The target was a phage tail collar domain from Azospirillaceae, and the binder was a helical minibinder of 92 residues.

Target sequence: MSDSFIGETRYIAGTVIPEGWLKCDGAILPVKKYEALFMVIGWKYGGTPGSGENTTFALPNLMQTPEARSGMTPIIAYRGMFPQQR

Starting binder sequence: SEEEEIRKLVEKHVKRVVKALFGRELTEEENEQLFKKLDEEGVDKKLLLLFLLAREDVEIPEEDIKLMKENMDELDRIREIIINFVIAVNNQ

The site centred on a helical stretch of the target carrying charged K32 and E35 beside nonpolar V31, F38 and M39. Target loops around it supplied W43, P49 through G52, F82 and the first residues of the chain. Every structure and binding outcome here was computed, not measured.

## Variant 1: M68L, M72H, A88L

Binder M68, in helix 4, lay against target P49. In helix 5, M72 touched target W43 and P49, while A88 had no steady contact. With M68L, M72H and A88L together, the design was probably a worse binder, and the starting sequence stayed.

L68 still reached target P49, H72 exchanged P49 for K44, and L88 remained off the interface. The pose shifted, breaking the salt bridges from binder R16 to target E35 and binder D57 to target K32. A polar histidine may have suited the tryptophan and proline patch poorly, but no edit was isolated.

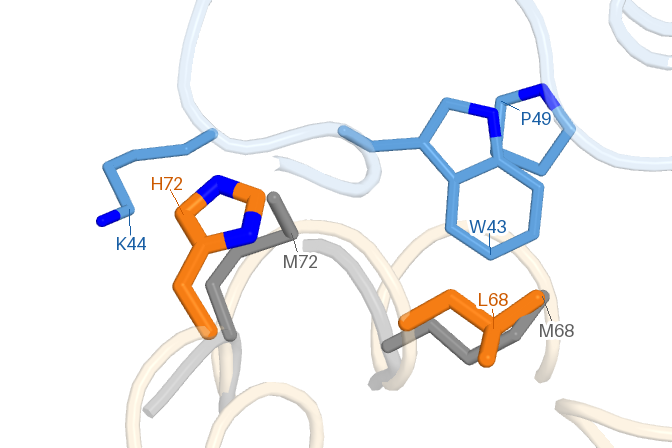
M72H and M68L near target W43, K44 and P49, with the old binder laid onto the new pose, old side chains gray, new ones orange and target residues blue. Dashes in these pictures mark polar contacts in a single prediction; the description keeps to bonds found in a majority of the models.

## Variant 2: L21M

Binder L21, in helix 1, only grazed target I6, A36 and F82. Modeling suggested that, upon L21M, the binder retained about the same affinity, and the edit was not kept.

M21 settled against target A36 and F82, and binder I83 and I87 also reached F82. This added nonpolar contact apparently counted for little.

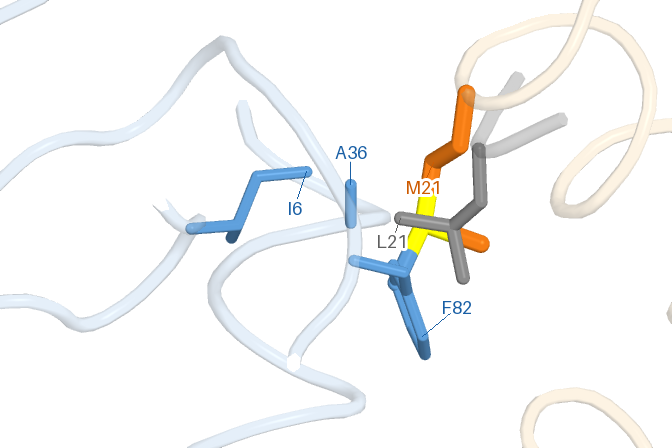
L21M beside target I6, A36 and F82.

## Variant 3: F51Y

Binder F51, in helix 3, rested on target F38, M39 and W43. Were the binder to take on F51Y, the predicted result would be little change in binding. The starting design remained the best design so far.

Y51 only brushed target F38 and M39, while binder L21 gained contact with target F82. Keeping an aromatic ring may have been enough to preserve the fit.

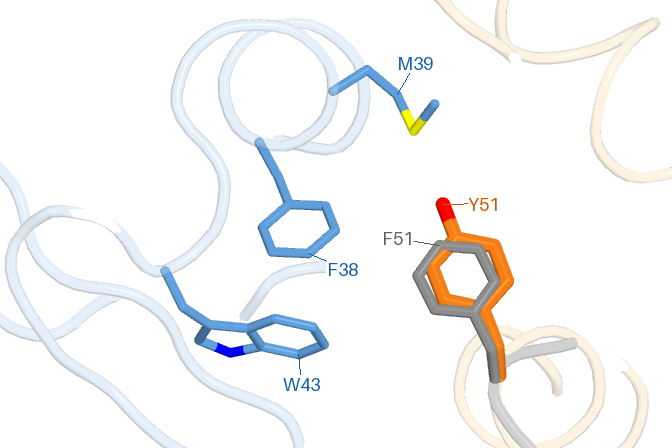
F51Y with target F38, M39 and W43.

## Variant 4: N91H

Binder N91, at the end of helix 5, made glancing contact with target Q85. What N91H did to predicted binding was essentially nothing, so it was dropped.

H91 was just as loosely placed, now near target F82. The position was probably too peripheral to matter.

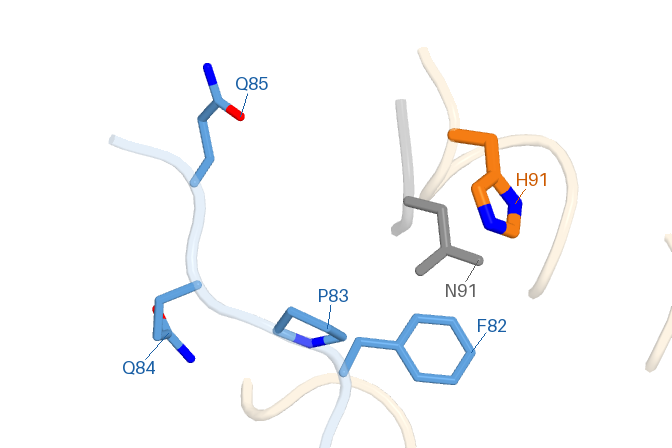
N91H near target F82, P83, Q84 and Q85.

## Variant 5: D76E

Binder D76, in helix 5, scarcely reached target G42 and W43. The D76E variant was probably a better binder, and it became the best design so far.

E76 lay against target W43 and hydrogen-bonded to its backbone. The extra methylene likely gave the same charge enough reach to engage this loop. Over in helix 1, binder H13 also gained packing and a hydrogen bond with target E35.

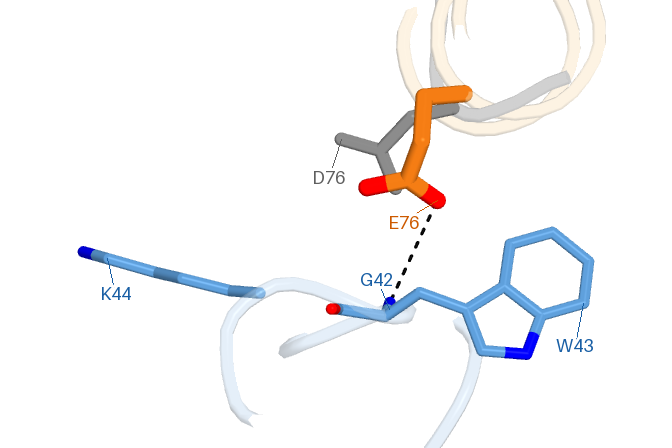
D76E beside target G42, W43 and K44.

## Variant 6: A20E

Binder A20, in helix 1, lightly touched target I6 and A36. Modeling suggested that A20E cost the binder affinity, and it was discarded.

E20 pressed on target A36, while binder H13 and V17 stopped packing against target E35. A larger, charged side chain facing a nonpolar spot may have disturbed the seating of helix 1.

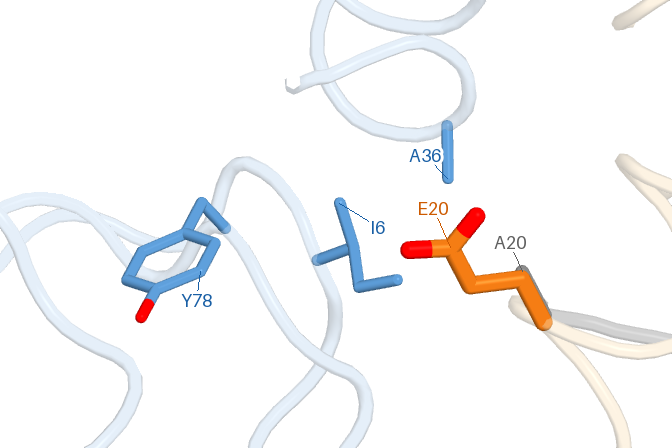
A20E with target I6, A36 and Y78.

## Variant 7: V17A, K19R, K69V

In helix 1, binder V17 touched target E35 and M39, and K19 had no lasting contact. Binder K69, in helix 4, lay on target P49. Were the binder to take on V17A, K19R and K69V, the predicted result would be a large loss of binding. The D76E design stayed ahead.

V69 kept target P49 and R19 stayed clear, but A17 no longer held the target. Binder H13 lost its contacts with target E35 and M39 too. Removing the valine's bulk was a plausible cause, though it was never tried alone.

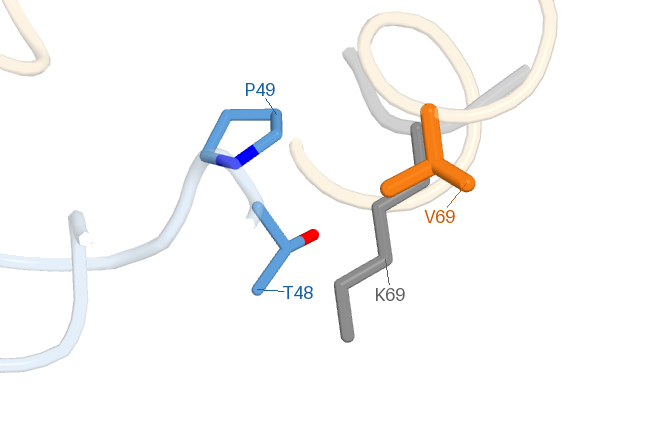
K69V next to target T48 and P49.

## Variant 8: L21M, A54M, I60M

Binder L21 now touched target I6. Binder A54, in helix 3, skimmed target G50, G52 and T55, and the loop residue I60 had a backbone hydrogen bond to target S51. What L21M, A54M and I60M did to predicted binding was improve it. All three joined D76E in the best design so far.

M54 lay across target F38, W43 and T55, with backbone hydrogen bonds to target G52 and T55. M21 kept target I6, while M60 only brushed target G50 and S51, and binder V58 took up a backbone bond to S51. Filling the space beside the aromatic rings with M54 was the likeliest explanation, but the gain belonged to the set.

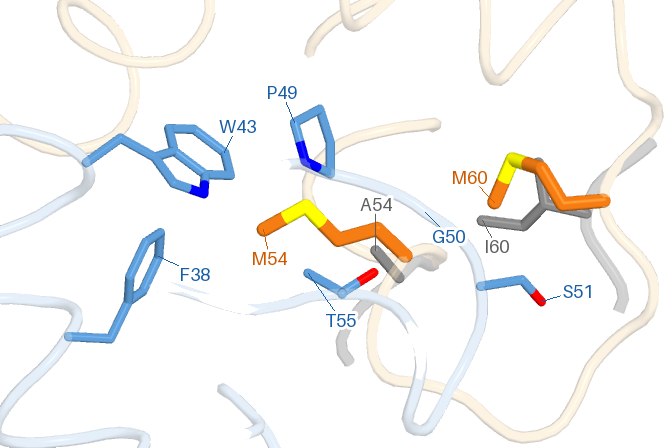
A54M and I60M among target F38, W43, P49, G50, S51 and T55.

## Variant 9: F22V, R55Y, I83W

Binder F22, in helix 1, touched target F82. Binder R55, in helix 3, formed a salt bridge with target E35, and I83, in helix 5, lay on target M39. The F22V, R55Y and I83W combination was probably a worse binder and was set aside.

V22 nearly lost target F82, Y55 met target V31 and E35 without a salt bridge, and W83 spread over target M39, V40, F82 and P83. Binder R79 lost its hydrogen bond to the target V40 backbone, and binder V58 its bond to target S51. The tryptophan may have crowded R79, but the edits could not be separated.

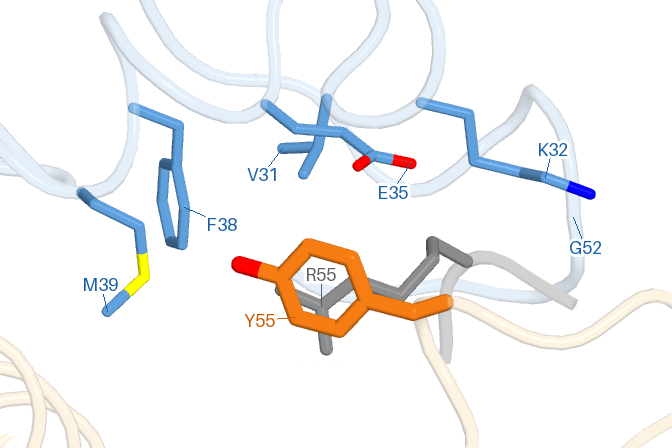
R55Y with target V31, K32, E35, F38, M39 and G52.

## Variant 10: M54F

Binder M54 covered target F38, W43 and T55 and made backbone hydrogen bonds to target G52 and T55. Modeling suggested that, upon M54F, the binder lost affinity, so methionine stayed.

F54 kept that packing and added target V31, but the backbone bonds disappeared, as did the one from binder V58 to target S51. A rigid ring may have fitted beside this loop less easily than a flexible chain.

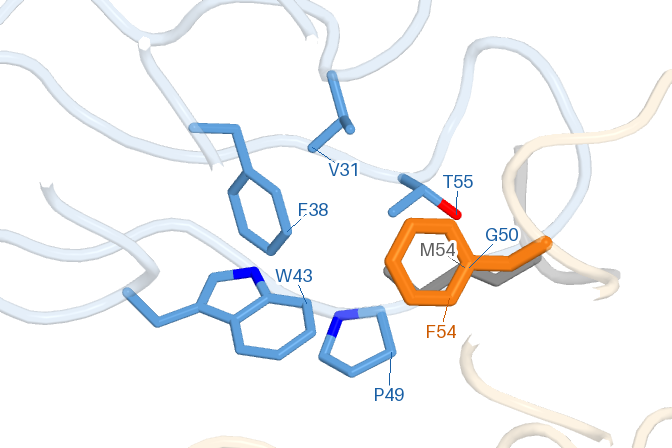
M54F among target V31, F38, W43, P49, G50 and T55.

## Variant 11: R55F

Binder R55 both leaned on target E35 and paired with its charge. Were the binder to take on R55F, the predicted result would be an improvement in binding. This became the best design so far.

F55 covered target V31, E35 and F38. Binder R16 gained packing on target E35, and binder M21 gained packing and a backbone hydrogen bond with target S4, although the V58 bond to target S51 was lost. Burying this largely nonpolar face of the target helix was apparently worth more than the arginine's salt bridge.

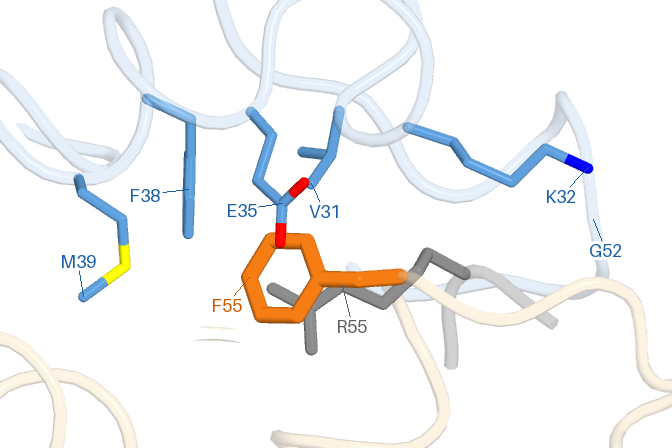
R55F with target V31, K32, E35, F38, M39 and G52.

## Variant 12: M68Q

Binder M68 still rested on target P49. What M68Q did to predicted binding was next to nothing, and it was not carried forward.

Q68 kept the proline contact, though binder V17 slipped off target M39. The position was probably exposed enough to accept a polar side chain of similar length.

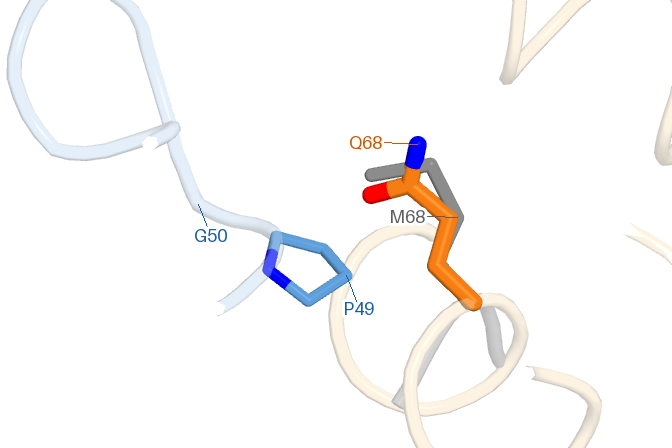
M68Q beside target P49 and G50.

## Variant 13: H13N

Binder H13, in helix 1, hydrogen-bonded to target E35 and lay against E35 and M39. H13N probably made a worse binder, so histidine was retained.

N13 had no steady contact. Farther along the helix, binder V17 lost target E35 and binder M21 lost target S4. Asparagine can also donate hydrogen bonds, but it likely lacked the reach and flat surface with which histidine steadied this helix.

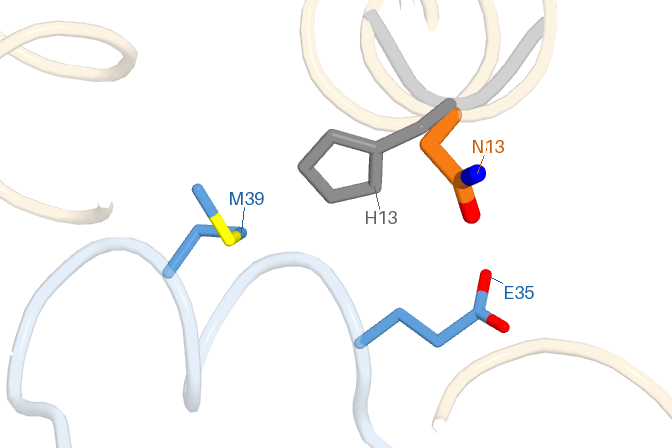
H13N with target E35 and M39.

## Variant 14: M21T, F55E, I82Y

Binder M21 touched target S4, I6 and V40, binder F55 covered target V31, E35 and F38, and binder I82, in helix 5, met target M39. Modeling suggested that M21T, F55E and I82Y together caused a large drop in affinity. None was kept.

T21 touched target F82 instead, and Y82 stayed on target M39. E55 lost target F38 and put a negative charge close to target E35, which also lost its contacts with binder H13 and V17. Repulsion was a likely contributor, though the other edits may have shared in the loss.

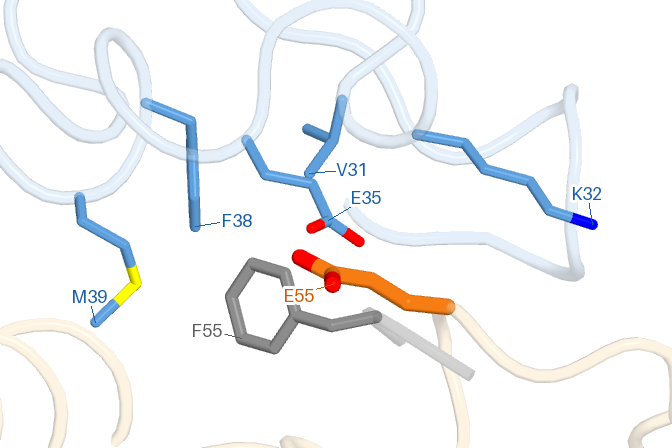
F55E with target V31, K32, E35, F38 and M39.

## Variant 15: F51I, F55Y, M72P

Binder F51 lay on target F38 and M39, binder F55 on target V31, E35 and F38, and binder M72 on target W43 and P49. Were the binder to take on F51I, F55Y and M72P, the expected result would be far weaker binding. The best design so far was unchanged.

Y55 preserved the phenylalanine's contacts, but neither I51 nor P72 held the target, and binder H13 and R16 lost packing on the target helix. Proline might also have distorted helix 5, since it lacks a backbone amide hydrogen. The blame could not be assigned to one edit.

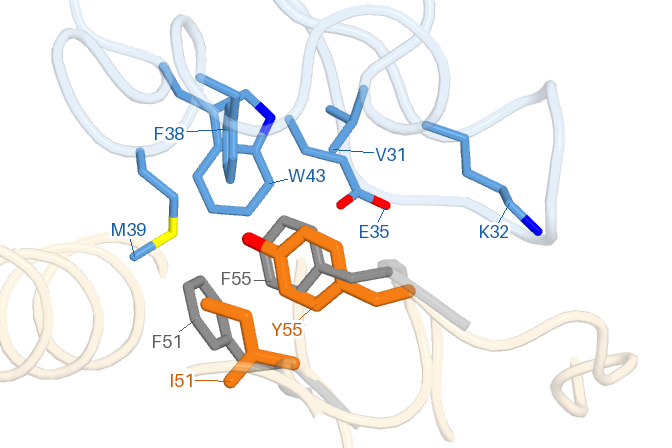
F55Y and F51I among target V31, K32, E35, F38, M39 and W43.

## Variant 16: E59L

Binder E59, in the loop after helix 3, just brushed target S51. E59L did essentially nothing to predicted binding and was left out.

L59 touched the same serine just as faintly, so it probably had little surface to bury.

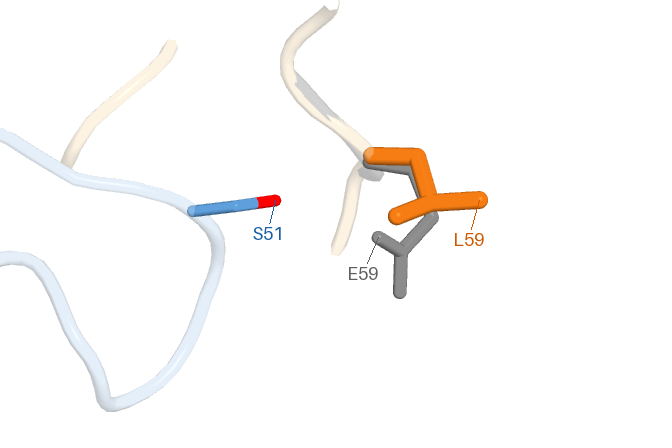
E59L near target S51.

## Variant 17: V58S

Binder V58, in the same loop, sat at the edge of target G52. V58S was probably a neutral change, and valine stayed.

S58 only grazed target S51 and G52, suggesting that this side chain contributed little to the interface.

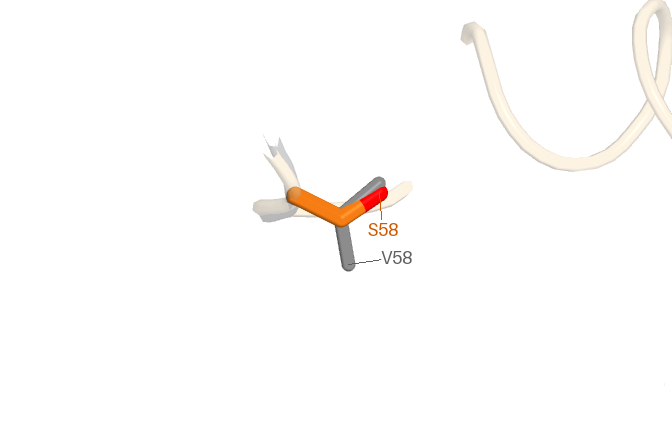
V58S, with no target residue close enough to be drawn.

## Variant 18: F51E

Binder F51 remained against target F38 and M39. Modeling suggested that, upon F51E, the binder lost affinity, and the edit was rejected.

E51 made only faint contact with target F38 and W43, and binder M21 stopped packing on target S4. Tyrosine had been tolerated with similarly faint contacts, so the likely problem was a charge replacing a ring in nonpolar surroundings.

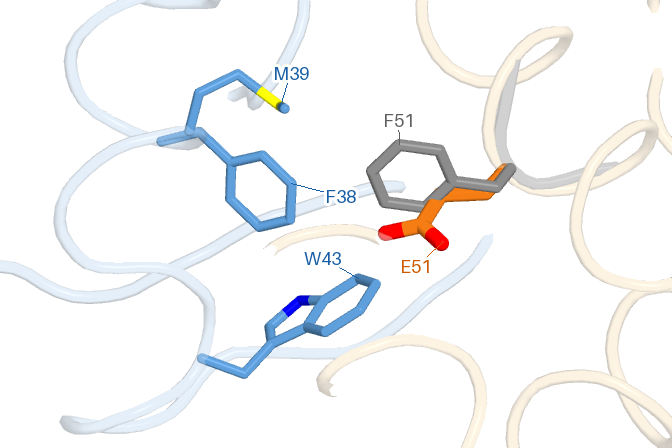
F51E with target F38, M39 and W43.

## The final design

The best design overall was variant 11, carrying L21M, A54M, R55F, I60M and D76E. It was predicted to bind far better than the starting design, and its interface was modelled with confidence.

Final binder sequence: SEEEEIRKLVEKHVKRVVKAMFGRELTEEENEQLFKKLDEEGVDKKLLLLFLLMFEDVEMPEEDIKLMKENMDELERIREIIINFVIAVNNQ

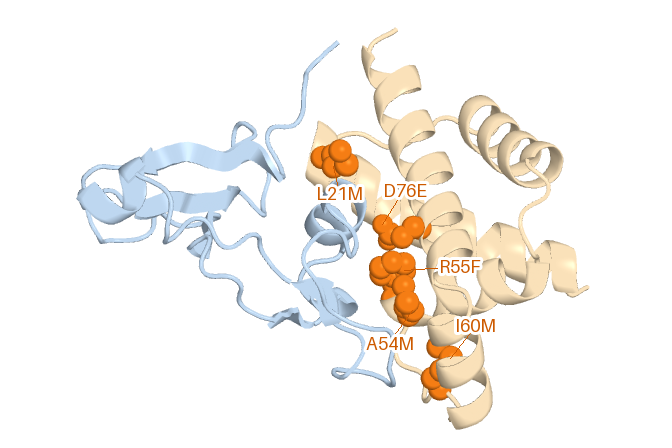
The whole final complex, with the target pale blue, the binder pale orange and the side chains that differ from the start as orange spheres.

## What this target wants

The predictions favored nonpolar cover over target V31, F38, M39 and W43. On the binder, that meant an aromatic ring at 51, flexible methionine rather than phenylalanine at 54, and phenylalanine rather than arginine at 55. Binder R79, I82 and I83 also enclosed target M39, while M72 and L75 lay on target W43, where glutamate at binder position 76 did better than aspartate.

Along binder helix 1, the predictions favored histidine at 13 against target E35 and M39, supported by V17. Salt bridges from binder R16 to target E35 and binder D57 to target K32 completed the final model, though neither was edited. Binder positions 58, 59, 68 and 91 tolerated the single edits tried there.

The predictions argued against glutamate at binder positions 20 and 51 and against shortening H13. Less certainly, because these came in combinations, they argued against an acid at 55, alanine at 17 and proline at 72. Extra contact with target F82 brought no clear predicted benefit.